# Editing an antibody against a four helix bundle protein

The starting design is an antibody Fv that sits against the helices of its target, a four helix bundle protein from Saprospirales, mainly through its heavy chain loops.

Target sequence: MNPDSIERLKNRFKIWAVETIKFARNLPRDEEYMILRKQMIRSASGGAANYRAACRSKSDRDFINKLKIVEEEIDETMFWIEMIDMLRDEERYKNESVYREANELLSITIASIITTRKRLARLPS

Starting design: VH: EVQLVQSGAEVKKPGESLKISCKGSGYDFDSLVMGWVRQMPGEGLEWLGIILPFDDETKYSPSFQGQVTISVDKSINTAYLHWSSLKASDTAMYFCARSMFFGVSGSGWYFTFGPWGQGTLVTVSS VL: EIQMTQSPSTLSASVGDRVTITCRASQSVKYVTAWYQQKPGKAPKLLIYKTDFKMSGVPSRFSASGSGTEFTLTISGLQPDDFATYYCQQGDDLLVAFGQGTKVEIK

The two are predicted to dock like this:
């Protein structure tokens, strides 16, 4: 993998996590939104931190396992945003840049898993 | 936003080689997943293959394995579709498109195409 | 390998009509479908992915559903801009299959 590409992607995840925190700060202060805010911040931060940890993995198998955690954290962040839209019976928050970026990072994470699985399948045992 | 600009139309004879290009901008090209789709005159869409990011690993449609080569030059943010020896049956419109992956239930994945390049018409005739 | 069959191949309709396009997989798929619109001389445009998720800017008159082997695209209240060819797409892991297309024409 290209080291420069890895560093750019780590930074992209970090930026996305920070933007998600900023997004969460602006949610309504009602108790249900404060609960979702907390969950959203945890999962977005977890996604970025786990991607960084995946880049230090010991093997392709370890990398895949860690990327599956990243995949779950991104999907969970998207789920919290979808719940907010359902609470207001609108699609306002799914149109936000943090949701679109989450979808992009999810796609890249899946593609990285696929690429690594193909590489692992080619290696002699 | 991703923008894809393809090379211009080509008129070739059977047996000639050809390389058509798709230049991407507005995105980090190293993480961009690119695919190629063929459309023969008056017909539908046929998937040719994709190039996966980072390793530049390719996955070809079984129908096109060995008939065309997909490659990338990351230094100029460009993907290629290459024929070593064209046939008349290669006459078609060729689109590049960004591929995007989605997780589905279980451990499965699928992908879609968009945005698309404007298309490159390749005409192969004697 | 999954084969996708669309019906009908051609559909004649008037502005305001409700039209339904069906896409059938040769075997039960574990995944979802996507739908594309293509106008003559243009690249296809992704309308719907994950079976029923609409792309940004797709009009509310478009909807889709399905599971197993059968998937549908519905246009409620057909507009002049909707006369085009429509393709369904399935994938199973890294394999992609398009339907043969459905041309929606002015009656």
């Amino acid at each position: 993998m290209n080291p420069d590409s890895i560093e750019r992607l780590k930074n992209r995840f970090k930026i996305w996590a920070v933007e998600t925190i900023k997004f969460a700060r602006n949610l309504p202060r009602d108790e249900e939104y404060m609960i979702l805010r907390k969950q959203m911040i945890r999962s977005a931060s977890g996604g970025a931190a786990n991607y960084r940890a995946a880049c230090r993995s010991k093997s392709d198998r370890d990398f895949i396992n860690k990327l599956k955690i990243v995949e779950e954290e991104i999907d969970e962040t998207m789920f919290w945003i979808e719940m907010i839209d359902m609470l207001r019976d609108e699609e306002r928050y799914k149109n936000e840049s943090v949701y679109r970026e989450a979808n992009e990072l999810l796609s890249i994470t899946i593609a990285s898993i696929i690429t690594t699985r193909k590489r692992l399948a080619r290696l002699p045992s | 936003e991703v923008q894809l600009v393809q090379s211009g139309a080509e008129v070739k004879k059977p047996g000639e080689s050809l390389k058509i290009s798709c230049k991407g901008s507005g995105y980090d090209f190293d993480s961009l997943v690119m695919g190629w789709v063929r459309q023969m005159p008056g017909e539908g869409l046929e998937w040719l293959g994709i190039i996966l990011p980072f390793d530049d690993e390719t996955k070809y449609s079984p129908s096109f394995q060995g008939q065309v080569t997909i490659s990338v030059d990351k230094s100029i943010n460009t993907a290629y579709l290459h024929w070593s020896s064209l046939k008349a049956s290669d006459t078609a419109m060729y689109f590049c498109a960004r591929s995007m992956f989605f997780g589905v239930s279980g451990s499965g994945w699928y992908f879609t195409f968009g945005p698309w390049g404007q298309g490159t018409l390749v005409t192969v005739s004697s | 390998e999954i084969q996708m069959t669309q019906s009908p191949s051609t559909l004649s309709a008037s502005v305001g009509d409700r039209v339904t396009i069906t896409c059938r997989a040769s075997q039960s798929v574990k995944y979802v479908t996507a739908w594309y619109q293509q106008k003559p001389g243009k690249a296809p445009k992704l309308l719907i992915y994950k079976t029923d998720f609409k792309m940004s800017g797709v009009p509310s008159r478009f909807s889709a559903s399905g599971s197993g082997t059968e998937f549908t695209l519905t246009i409620s209240g057909l507009q002049p801009d909707d006369f085009a060819t429509y393709y369904c797409q399935q994938g199973d892991d890294l394999l992609v299959a398009f339907g043969q297309g459905t041309k929606v024409e002015i009656k």

All structures here are computed, and every effect on binding is judged from those models rather than measured. Binder residues are marked HC (heavy chain) or LC (light chain) and numbered sequentially along each chain; unmarked residues belong to the target.

In CDR-H3, HC F101 and HC W109 cover a hydrophobic patch formed by I110, A111, I113 and I114, while HC R98 pairs with E104. In CDR-H2, HC D55 and HC E57 form salt bridges with R119 and R122, respectively. CDR-H1 lies near the target's N-terminus, where HC D28 pairs with R8.

## 1. HC E57L

Is the HC E57L mutant predicted to bind the target more strongly?

Prediction: No, it appears to bind more weakly than the starting design, which remains the running best. Leucine still rests against K118 and reaches I114, but cannot keep the salt bridge to R122. The pose shifts, bringing LC K50 and LC F53 to E82 while HC Y27 loses its hydrogen bonds to R12 and E104. The new contacts apparently do not repay these losses.

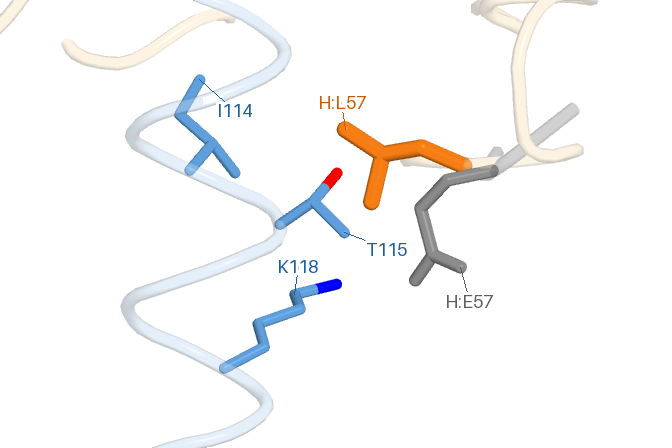
HC E57L near I114, T115 and K118, with the old binder laid onto the new pose, the old side chain gray, the new one orange and target residues blue. In every panel, a dashed line is a polar contact in that particular model; the text goes by what most predictions agree on, which may be fewer bonds.

## 2. HC R98H/F101T

What is the impact of HC R98H/F101T on predicted binding strength?

Prediction: It decreases. Histidine, shorter and mostly uncharged, loses the salt bridge to E104. Threonine makes hydrogen bonds with N103 and S107 and stays against I110, but gives up the ring's contacts with A111 and I114. The pose also moves, and either edit could be responsible.

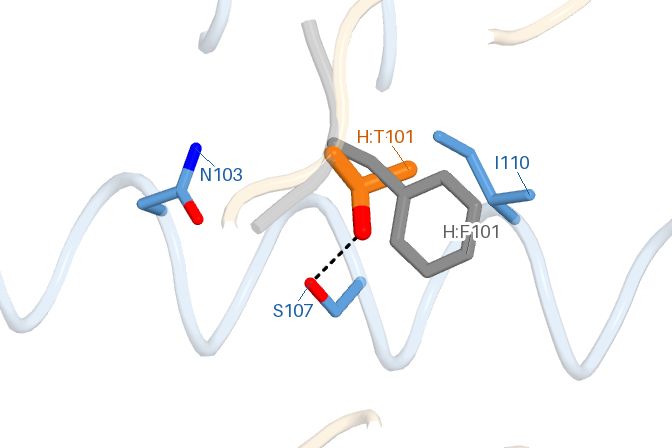
HC F101T beside N103, S107 and I110, with the old binder laid onto the new pose.

## 3. HC F102L

Say we engineer HC F102L into the binder. Gain, loss, or no real change in modelled binding?

Prediction: Loss. Both side chains only graze N103 and I110 from CDR-H3, so local contacts do not explain the result. Elsewhere, HC L52 comes away from I114 and K118, which may point to an indirect effect.

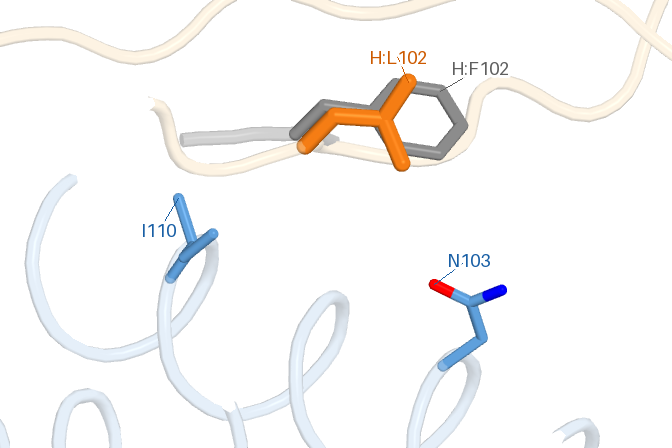
HC F102L with target residues N103 and I110.

## 4. HC D55L

Is HC D55L expected to strengthen binding?

Prediction: No, binding appears weaker. Aspartate lies against T115 and pairs with R119, whereas leucine meets M1 and S112 in a shifted pose. Removing a negative charge beside this basic stretch of the target is a likely cost.

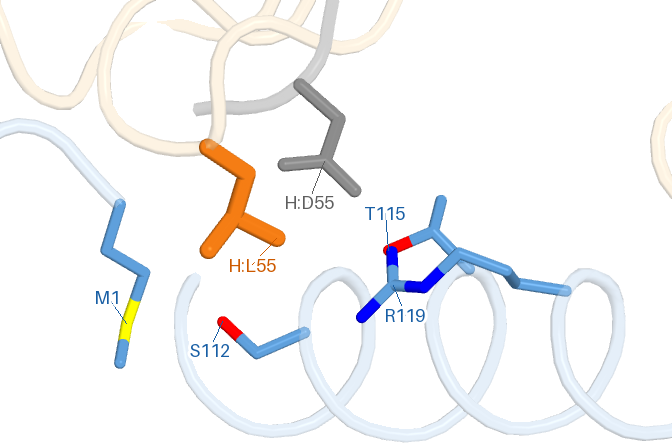
HC D55L among M1, S112, T115 and R119.

## 5. HC V33F/L52D

How does HC V33F/L52D affect computed binding strength?

Prediction: It increases, and this mutant becomes the running best. In CDR-H1, valine hardly reaches A111, while the larger phenylalanine settles against both A111 and I114. In CDR-H2, leucine's packing against I114 and K118 gives way to aspartate's hydrogen bond with T115 and salt bridge with K118.

Nearby, HC L32 gains contact with S107 and I108, and HC D55 pairs with K118, although HC Y27 loses its hydrogen bonds. The ring plausibly suits the hydrophobic patch and the acid its basic neighbour, but neither edit can be credited alone.

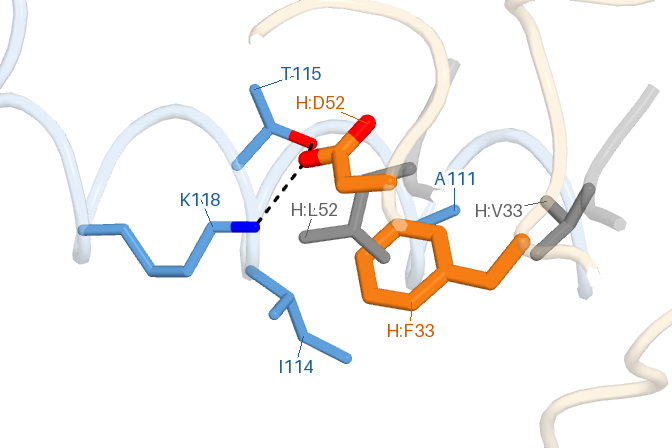
HC V33F/L52D with A111, I114, T115 and K118.

## 6. HC L32F

Suppose we add HC L32F to the running best. Is a gain, a loss, or no real change in binding expected?

Prediction: A large loss. Phenylalanine touches the same residues as leucine, S107 and I108, so the contacts offer no explanation. The bulkier, more rigid side chain may fit poorly in this part of CDR-H1.

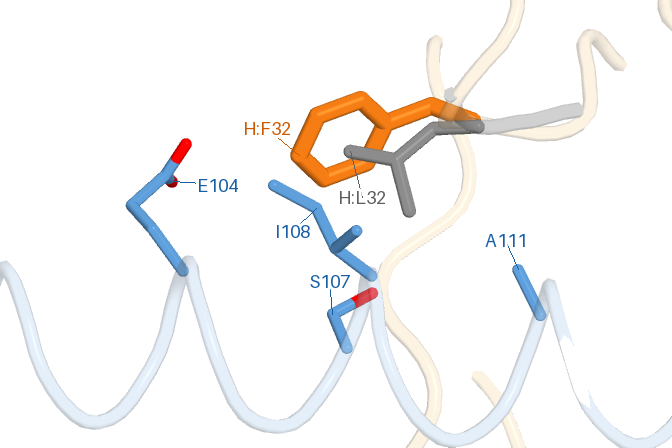
HC L32F near E104, S107, I108 and A111.

## 7. HC G103S

Is the HC G103S mutant predicted to bind more tightly?

Prediction: No, it appears comparable, and the edit is not kept. Glycine in CDR-H3 only skims E71 and I110, while serine adds a hydrogen bond to E71. Such a bond may bring little net benefit when both partners could otherwise bond with water.

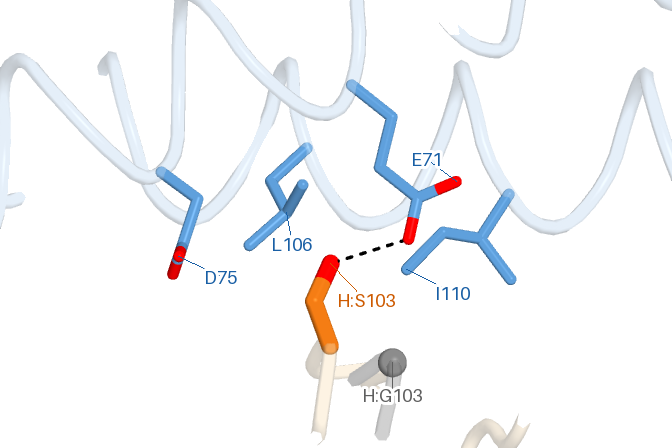
HC G103S with E71, D75, L106 and I110.

## 8. HC D55F

What does HC D55F do to predicted binding strength?

Prediction: Binding strength decreases. In the running best, this aspartate forms salt bridges with K118 and R122. Phenylalanine replaces them with packing along T115, K118, R119 and R122, and HC F33 loses touch with A111. Both hydrophobic replacements fare worse, suggesting that charge matters more here than coverage.

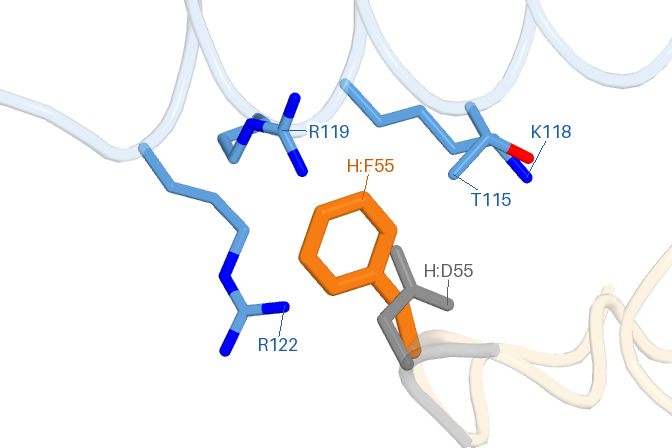
HC D55F beside T115, K118, R119 and R122.

## 9. HC F101I/W109Y

Say we introduce HC F101I/W109Y. Gain, loss, or no real change in modelled binding?

Prediction: No real change, so the running best stands. Isoleucine preserves the backbone hydrogen bond to S107 and the packing against I110, A111 and I114. Tyrosine keeps tryptophan's contacts with I110 and I114, loses I113, and adds hydrogen bonds to K68 and E71. The patch seems to accept other side chains provided it stays largely covered.

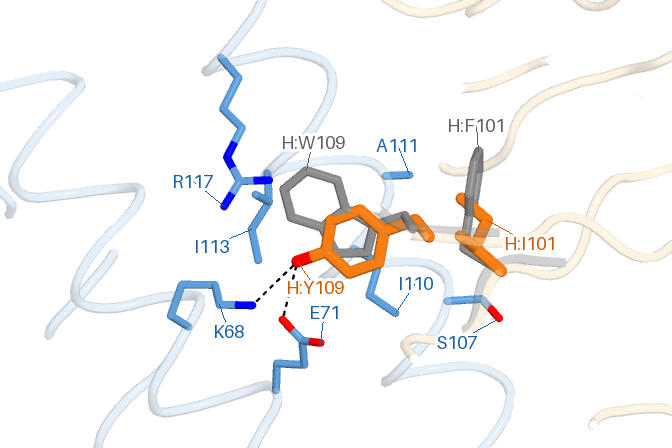
HC F101I/W109Y with K68, E71, S107, I110, A111 and I113.

## 10. HC D30N / LC K54G

Is the HC D30N / LC K54G mutant expected to bind more strongly?

Prediction: No, it appears comparable, and neither edit carries forward. HC D30 only brushes M1, N2 and S5, and asparagine has no lasting contact. In CDR-L2, the salt bridge from LC K54 to E91 is exchanged for a glycine backbone hydrogen bond to K94. These changes may be minor or may cancel.

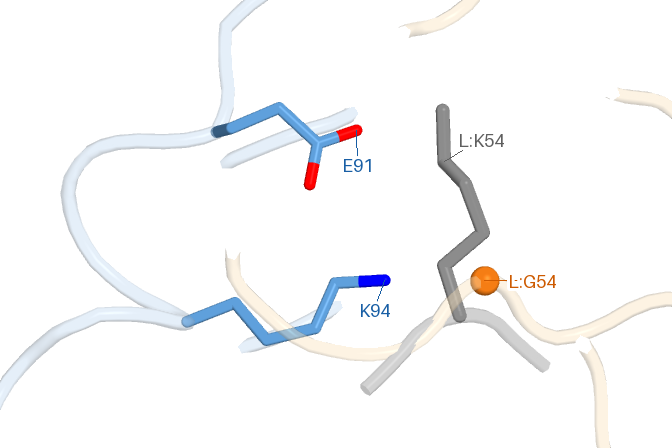
LC K54G with target residues E91 and K94.

## 11. HC R98K / LC S56Q

What is the impact of HC R98K / LC S56Q on computed binding strength?

Prediction: It decreases. Lysine retains the salt bridge to E104, and glutamine in CDR-L2 lies against N95 and R100, which serine scarcely reaches. These contacts do not account for the decline.

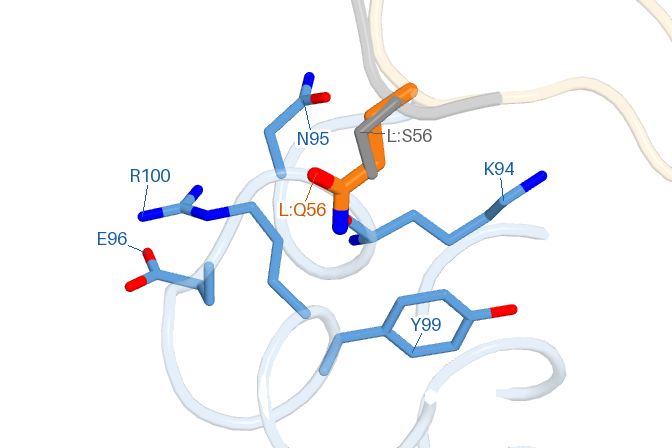
LC S56Q near K94, N95, E96, Y99 and R100.

## 12. HC R98K

Suppose we make HC R98K alone. Gain, loss, or no real change in predicted binding?

Prediction: A large loss. The salt bridge to E104 persists, so positive charge alone seems insufficient. Arginine's longer reach and flat guanidinium group may give better geometry or support the loop. The milder loss in the previous mutant suggests that LC S56Q partly compensates in that setting.

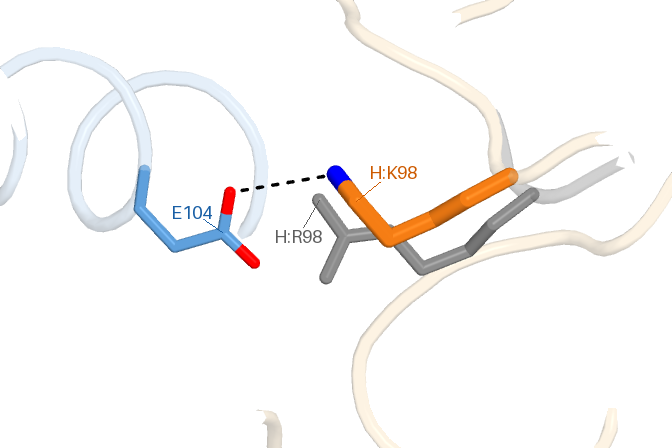
HC R98K with target residue E104.

## 13. HC D28R

Is HC D28R predicted to strengthen binding?

Prediction: No, the mutant appears to bind more weakly. The salt bridge to R8 disappears, and arginine rests against S5 instead. Reversing the charge probably turns attraction to R8 into repulsion.

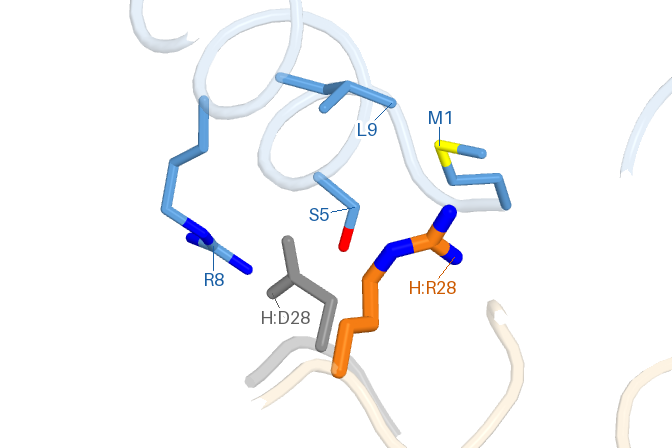
HC D28R among M1, S5, R8 and L9.

## 14. HC F54Q

How does HC F54Q affect modelled binding strength?

Prediction: It increases, making this mutant the running best. Glutamine in CDR-H2 keeps phenylalanine's packing against M1 and T115 and adds a hydrogen bond to the M1 backbone. HC D30 also gains hydrogen bonds to S5 and the N2 backbone, and HC D28 meets S5. A polar side chain seems to suit the target's N-terminus, where backbone groups are available for bonding.

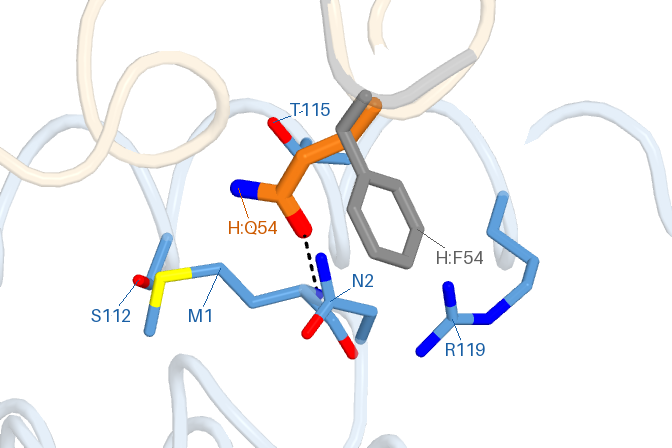
HC F54Q with M1, N2, S112, T115 and R119.

## 15. HC Q54R/M100Q

Say we engineer in HC Q54R/M100Q. Gain, loss, or no real change in expected binding?

Prediction: No real change, and the running best stays. Arginine still touches M1 and T115, but its hydrogen bond goes to S112 instead of M1. In CDR-H3, glutamine bonds to the N103 backbone, where methionine makes only glancing contact. One polar arrangement may simply substitute for another, though the two effects cannot be separated.

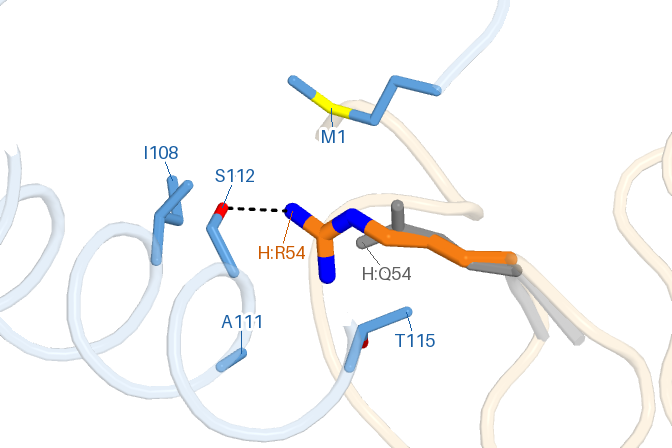
HC Q54R near M1, I108, A111, S112 and T115.

## What the target wants from a binder

The best design overall carries HC V33F/L52D/F54Q. Its interface is modelled with confidence, and it is predicted to bind far better than the starting design.

Final design: VH: EVQLVQSGAEVKKPGESLKISCKGSGYDFDSLFMGWVRQMPGEGLEWLGIIDPQDDETKYSPSFQGQVTISVDKSINTAYLHWSSLKASDTAMYFCARSMFFGVSGSGWYFTFGPWGQGTLVTVSS VL: EIQMTQSPSTLSASVGDRVTITCRASQSVKYVTAWYQQKPGKAPKLLIYKTDFKMSGVPSRFSASGSGTEFTLTISGLQPDDFATYYCQQGDDLLVAFGQGTKVEIK

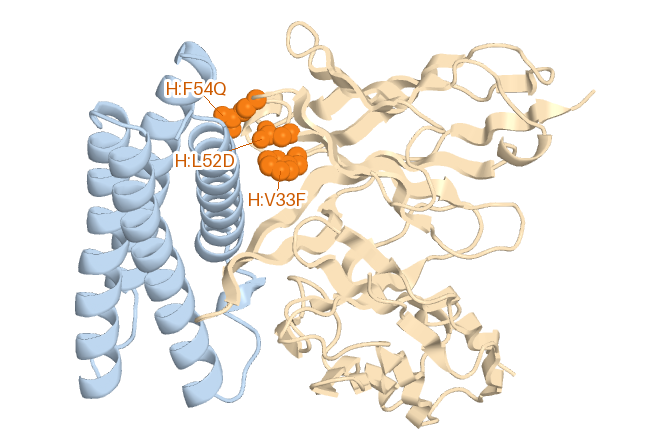
The whole final complex, with the target pale blue, the binder pale orange and the side chains that differ from the start as orange spheres.

The predictions favor hydrophobic cover over I110, A111, I113 and I114, supplied by HC F33, HC F101 and HC W109. Isoleucine and tyrosine are tolerated together at the latter two positions.

Around that patch, they favor complementary charges: HC D52, HC D55 and HC E57 facing K118 and R122, HC D28 facing R8, and specifically arginine at HC 98 facing E104. Near M1, they favor a side chain at HC 54 that can both pack and form a hydrogen bond, such as glutamine.

They disfavor hydrophobic replacements for the acids at HC 55 and HC 57, charge reversal at HC 28, and lysine at HC 98. HC L32 and HC F102 are also best left alone, since even edits that preserve the same contacts can weaken predicted binding.